# Antibody Fv variants against a bacterial RHS repeat domain-containing protein

Target, an RHS repeat domain-containing protein: DGRRQRYRYNAADELIAREDADGRETTYAYDRDGRLASIRVPATEHAPALVERYRWLADGRLASAGGADCEVRYT

Starting Fv, numbered sequentially along each chain: VH: QVQLVQSGAEVKKPGASVKVSCKASGYTFTNNFIHWVRQAPGQGLEWMGYILPLSGKTSYHQNFKDRVTMTRDTSISTAYMELSRLRSDDTAVYYCARESNTADNIAAWDIWGQGTTVTVSS VL: DIVMSQSPSSLSASVGDRVTITCKSSQSLLYSIEKLNFLAWYQQKPGKSPKLLIYWASSRHSGVPDRFSGSGSGTDFTLTISSLQPEDFATYYCQQDAYIPTFGQGTKLEIK

Modelled complex:
């Protein structure tokens, strides 16, 4: 039906964009280690923008998530 | 080194169209939203719309949606804004601006083109 | 659209002065998931494009002198120049992109 999702990848086969059902593009950015570092969805007439950031420890554990510069360490 | 360079000034008559270019260099063009903003003489800044060069998807402000078209050519890292059915109150400087997509400053509009003056006079 | 109201519309000041410019939005810019305020400040000199100073209400853009600082959250935001320099005489704009992007009307900072 009309609910197709379109996915785009960089040369390293990481997902970098997804088109959602209302035609908005979600973009994904990665850090140097290939870990997801941010998600961005632009605002529309009907919905506010969405941004999410992730920071990772050198060993691959999630150090923080969310938008603030604060870090929440999970144990 | 990262920059957006816009096409030169244009003088147009009412009813014509104008197409402004915005060429990116020093970064990967496709995964950063490009916003278009205009500024009439002595006035503030007015957002017109954006394009994501990767997909070509656009969103236009309601005030321009029936007259503006934003496109891009990824092979030459260039975005375009075309405004049709020009009126004298479309006289303005037109800017392109890049939205950052890195975690450190995501959504910030960190790079602006130098502006393109469009004059519409009868 | 979200209305961004700047105050004052213009301001005369001397080199060395502390200057504050305010910006008020008609809706909260605090994004619940990220806890960020999508509020930016720009400096614009005549004939030049806007230059980003502050993003996320309080983060200073790379290369911006530390005399520029931003503060505020929700609906009320402030740009402060702690010790005005000759090159700071310009027009300043706040801008939100939590919603469809909108700009304040500008504040012209002039030399006294």

Every structure and binding outcome here comes from computation, not measurement.

## Contacts along the target's strands

Step 1. Engineered into the starting Fv, our initial reference, heavy-chain N101R is predicted to loosen binding. N101 makes a backbone hydrogen bond with target S38, whereas the arginine variant cannot be placed reliably. A long, charged side chain may fit poorly so close to the strand, and N101 stays.

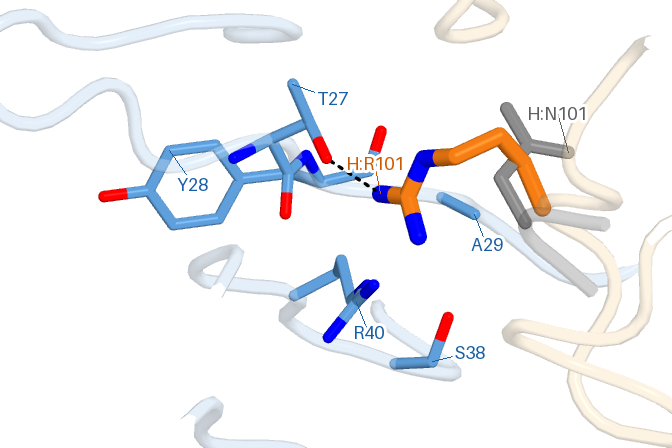
Heavy-chain N101R near target A29, S38 and R40, with the old side chain in gray, the new one in orange and target residues in blue. Dashes in these pictures mark polar contacts in a single prediction; the description keeps to bonds found in a majority of the models.

Step 2. Note on light-chain E34L: predicted binding goes down. Despite the like charge of target E52 nearby, E34 packs against target V51, E52 and G66 and hydrogen-bonds to the backbone of R53 and G67. The leucine variant's position is uncertain, but its side chain cannot form hydrogen bonds, which may explain the loss. E34 is kept.

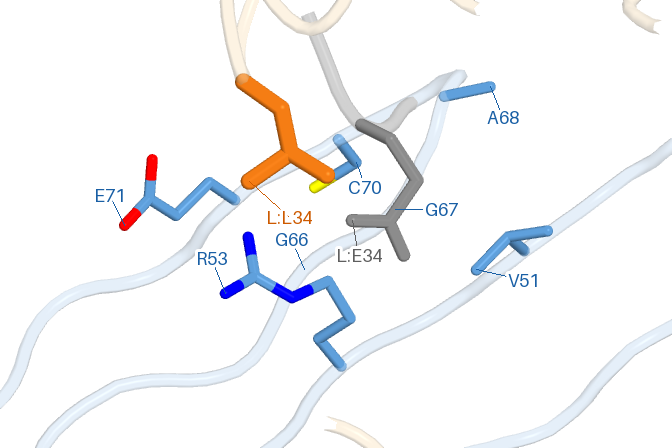
Light-chain E34L near target V51, R53, G66 and G67.

Step 3. Modelled engagement of the target by the heavy-chain K57S variant is about unchanged. The binder shifts, yet serine rests against target E25 as lysine does, suggesting that the positive charge adds little here. With no gain, the reference keeps K57.

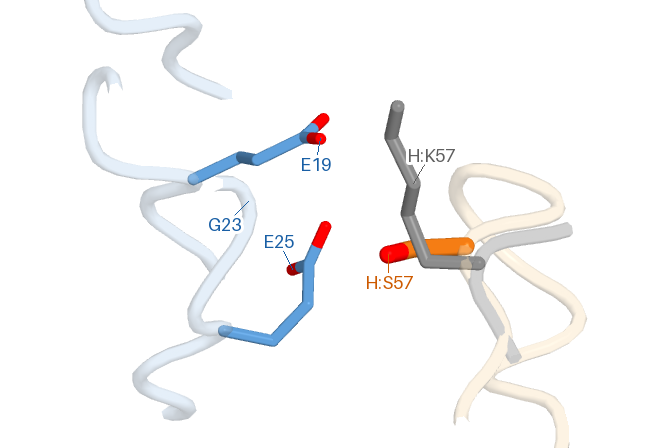
Heavy-chain K57S near target E19, G23 and E25.

Step 4. Introduced into the reference, light-chain W56Y loosens predicted binding. W56 lies against target R53, and no dependable arrangement emerges with tyrosine. The broad indole ring probably offers arginine a better surface, and it is retained.

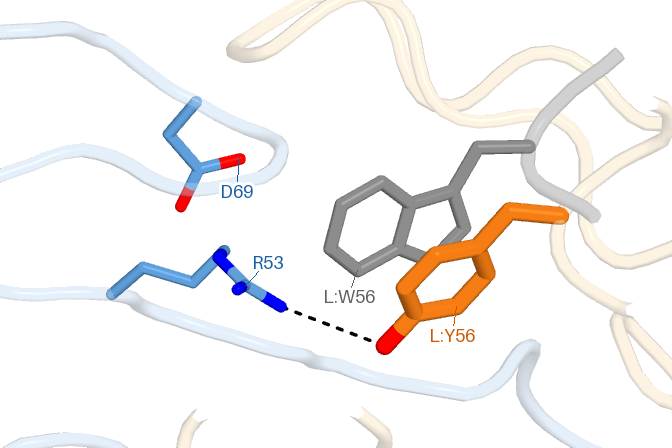
Light-chain W56Y near target R53 and D69.

## The target's P48–V51 stretch and I16 patch

Step 5. Note on light-chain Y31E: predicted binding goes up. Tyrosine leans on target P48 and L50. Glutamate gives up P48, keeps L50 and adds a hydrogen bond to the backbone of target V51. Satisfying that backbone group seems to be worth more than the aromatic packing, and this variant becomes the reference.

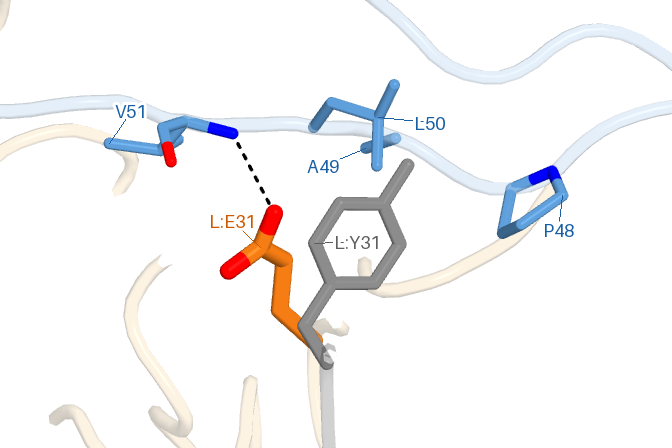
Light-chain Y31E near target P48, L50 and V51.

Step 6. Engagement by the heavy-chain L54I variant is predicted to intensify. Both isomers touch target R8 and I16, while heavy-chain S55 loses its contact with R8, so the contacts do not explain the gain. I54 is carried forward.

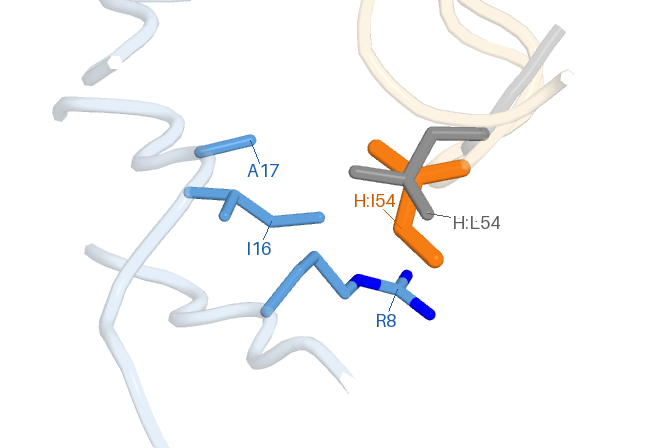
Heavy-chain L54I near target R8, I16 and A17.

Step 7. Built into the reference, heavy-chain I106W is predicted to loosen binding greatly. I106 nestles against target R40 and V51, while the tryptophan variant has no trustworthy placement. The space probably suits an aliphatic side chain better than a large ring, and I106 stays.

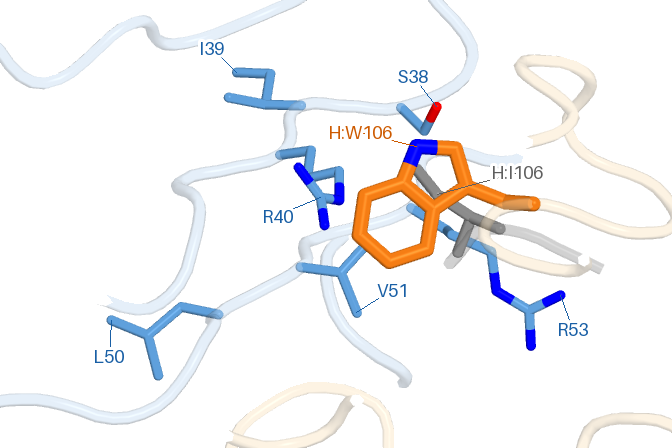
Heavy-chain I106W near target R40, V51 and R53.

Step 8. Note on light-chain A98W: computed binding goes down sharply. The backbone-to-backbone hydrogen bond with target A49 survives, and tryptophan adds packing against target P48, A49 and L50. However, light-chain E31 and I33 both lose L50, and E31 loses its bond to target V51. The ring appears to displace useful neighbours, so A98 remains.

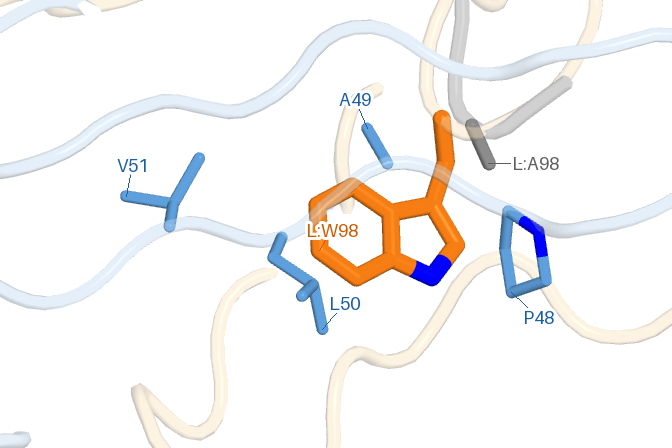
Light-chain A98W near target P48, A49, L50 and V51.

## Around target T44, I16 and E52

Step 9. Predicted engagement by the light-chain F38L/I100L variant intensifies. F38 packs against target A49 and V51, whereas L38 only grazes A49. L100 keeps isoleucine's contact with target T44 and also reaches E45. Elsewhere, heavy-chain T30 gains target I16 and heavy-chain I106 gains target R53, while heavy-chain K57 loses a salt bridge to target E19. Neither change can be credited alone, and both enter the reference.

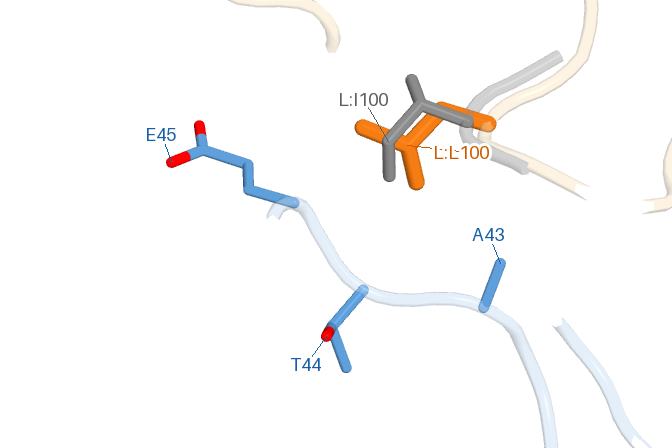
Light-chain I100L near target A43, T44 and E45.

Step 10. Engineered into the reference, heavy-chain N31L loosens modelled binding. N31 hydrogen-bonds to the backbone of target I16 and Y28 and packs against I16 and T27. Leucine keeps only the I16 packing, and heavy-chain T30 loses its own contact there. The exposed backbone apparently wants a polar partner, and N31 is kept.

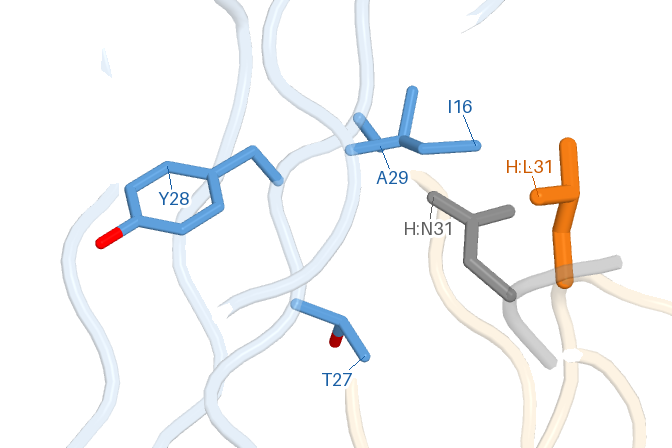
Heavy-chain N31L near target I16, T27 and Y28.

Step 11. Note on light-chain I33N: predicted binding goes down. Isoleucine covers target L50 and E52, but asparagine merely brushes E52. Lost hydrophobic packing is the likely cost, though heavy-chain contacts also rearrange. I33 stays.

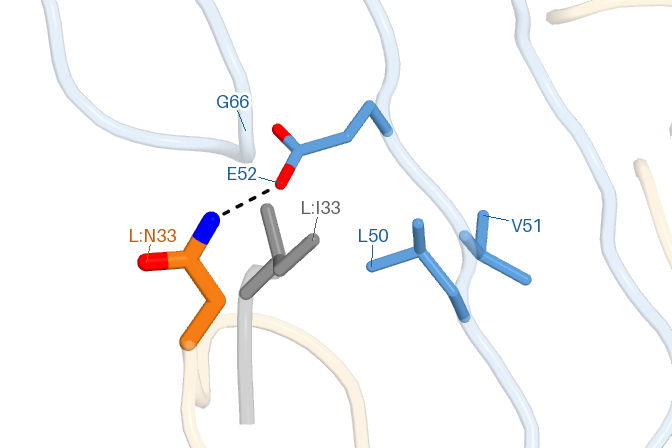
Light-chain I33N near target L50 and E52.

## Around target R53 and A49

Step 12. Computed engagement by the light-chain W56E variant wanes sharply. A salt bridge replaces tryptophan's packing against target R53, and heavy-chain N31 loses its hold on target T27 and Y28. Together with step 4, this suggests that a broad ring matters more here than a complementary charge. W56 remains.

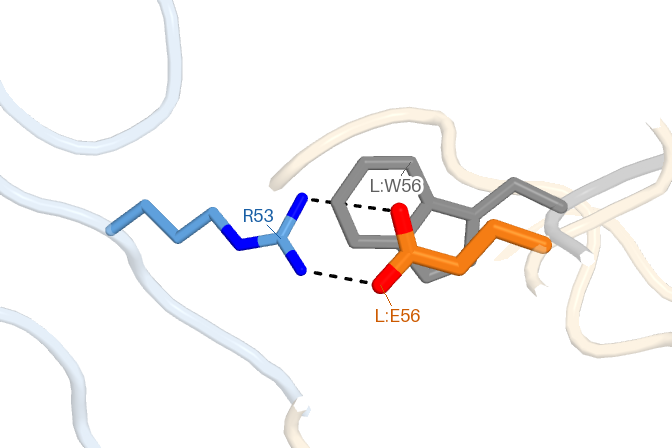
Light-chain W56E beside target R53.

Step 13. Placed in the reference, light-chain A98L is expected to loosen binding greatly. Alanine pairs its backbone with target A49, and the leucine variant yields no reliable complex. As with tryptophan, excess bulk is a plausible cause, and A98 is retained.

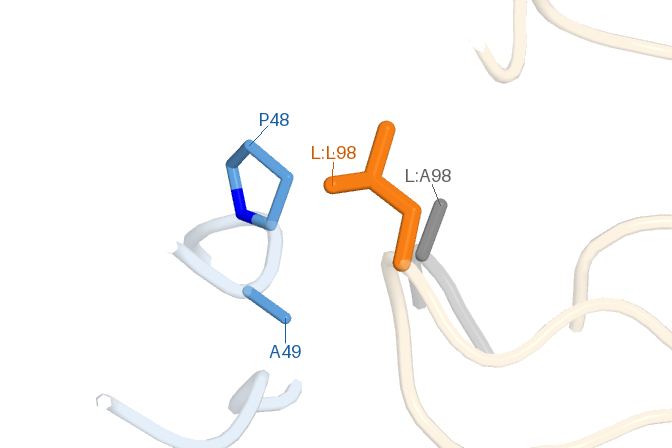
Light-chain A98L near target P48 and A49, with the variant laid onto the earlier design's pose.

Step 14. Note on heavy-chain A103T: predicted binding falls steeply. Alanine fits against target A37 and R53, while threonine makes no lasting target contact. The binder shifts, and heavy-chain T30 and N31 lose their packing against target I16. Even a small branch may be too much for this site, so A103 stays.

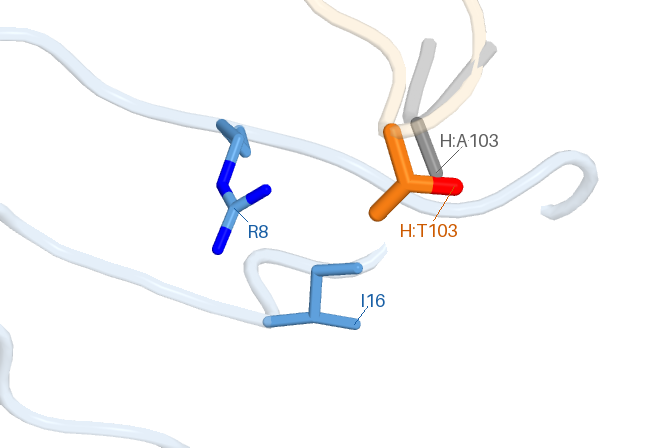
Heavy-chain A103T with target R8 and I16, the old binder laid onto the new pose.

## Around target E25, V51 and R40

Step 15. Modelled engagement by the heavy-chain K57Y/light-chain E31Y variant wanes greatly. Y57 keeps lysine's contacts with target G23 and E25, adding E19 and a hydrogen bond to the G23 backbone. Y31 touches target P48 but forfeits glutamate's packing against L50 and V51 and its bond to the V51 backbone. Step 5 makes the reversal at light-chain position 31 a likely contributor, but the part played by K57Y is unresolved. Neither change is kept.

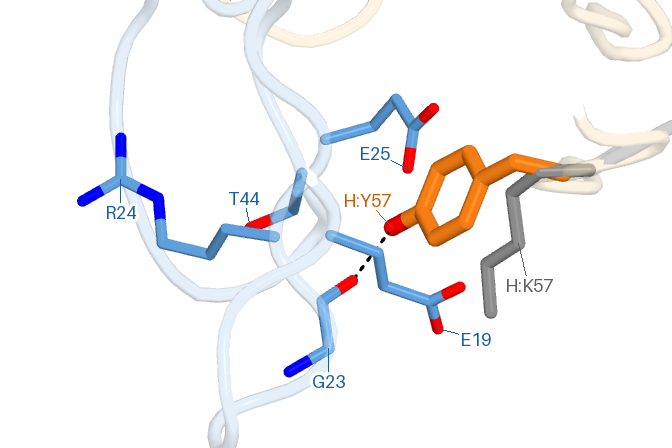
Heavy-chain K57Y near target E19, G23 and E25.

Step 16. Engineered into the reference, light-chain E31N/L100V loosens predicted binding. Light-chain N31 only skims target A49, L50 and V51, without glutamate's hydrogen bond. V100 scarcely reaches target T44 and E45, where leucine packs. Both side chains may be too short, though their effects cannot be separated. The reference stands.

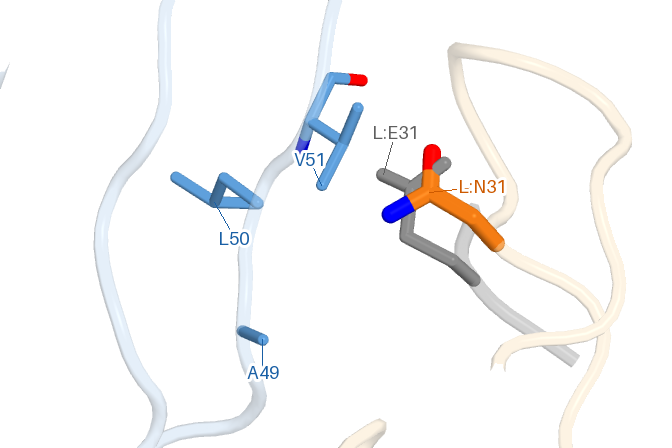
Light-chain E31N near target A49, L50 and V51.

Step 17. Note on heavy-chain E99W: computed binding drops sharply. Tryptophan trades the salt bridge with target R40 for packing against R40 and P42. Heavy-chain S100 and N101 also gain contacts with R40, while heavy-chain N31 loses target T27 and Y28. The added contacts seem a poor substitute for the charge pair, and E99 stays.

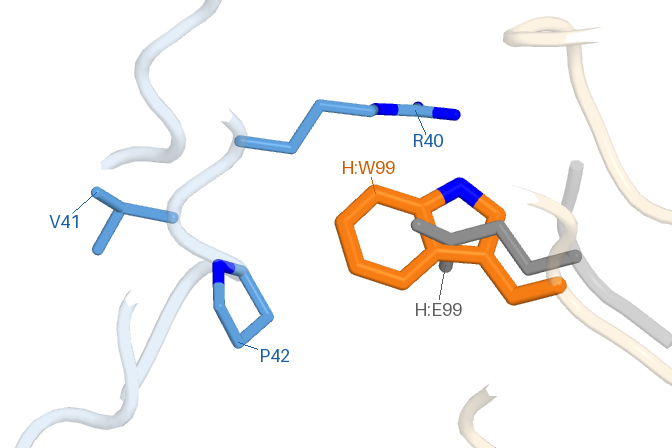
Heavy-chain E99W near target R40, V41 and P42.

Step 18. Engagement by the heavy-chain S55E variant is predicted to wane greatly. Serine hydrogen-bonds to target E25, and the glutamate variant's placement is unresolved. Replacing a small donor with a larger acid probably removes that bond and repels E25. S55 is retained.

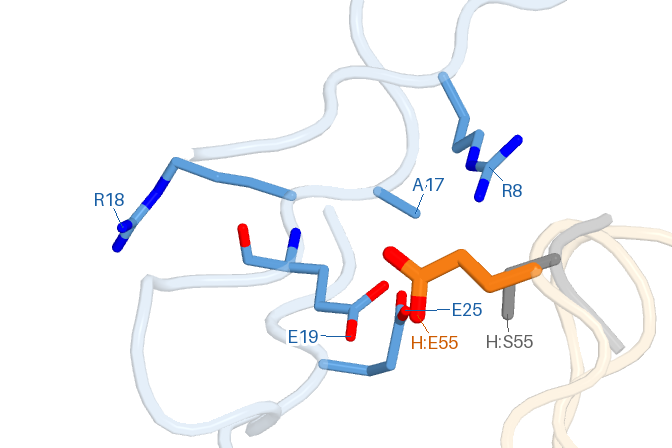
Heavy-chain S55E near target R8, E19 and E25, with the variant laid onto the earlier design's pose.

## The whole interface

The best design is the reference from step 9, carrying heavy-chain L54I and light-chain Y31E/F38L/I100L. Its interface is confidently modelled, and it is predicted to bind far better than the starting Fv.

Final sequence: VH: QVQLVQSGAEVKKPGASVKVSCKASGYTFTNNFIHWVRQAPGQGLEWMGYILPISGKTSYHQNFKDRVTMTRDTSISTAYMELSRLRSDDTAVYYCARESNTADNIAAWDIWGQGTTVTVSS VL: DIVMSQSPSSLSASVGDRVTITCKSSQSLLESIEKLNLLAWYQQKPGKSPKLLIYWASSRHSGVPDRFSGSGSGTDFTLTISSLQPEDFATYYCQQDAYLPTFGQGTKLEIK

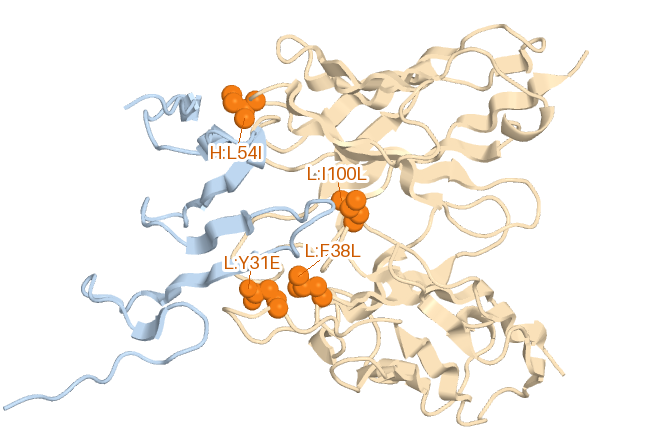
The final complex, with the target in pale blue, the binder in pale orange and side chains that differ from the start as orange spheres.

The predictions favor polar side chains where the target exposes its backbone: heavy-chain N31 at target I16 and Y28, light-chain E31 at target V51, and light-chain E34 at target R53, G66 and G67. They also favor an acid at heavy-chain 99 opposite target R40, and a small hydrogen-bond donor at heavy-chain 55 beside target E25.

For packing, they prefer light-chain W56 against target R53 and aliphatic side chains at heavy-chain 54 and 106 and light-chain 33. Leucines at light-chain 38 and 100 are supported as a pair, and heavy-chain 57 accepts lysine or serine.

They argue against enlarging the alanines at heavy-chain 103 and light-chain 98, or placing arginine at heavy-chain 101 or tryptophan at heavy-chain 106. They likewise disfavor an acid at heavy-chain 55, and trading the established polar bonds for hydrophobic surface.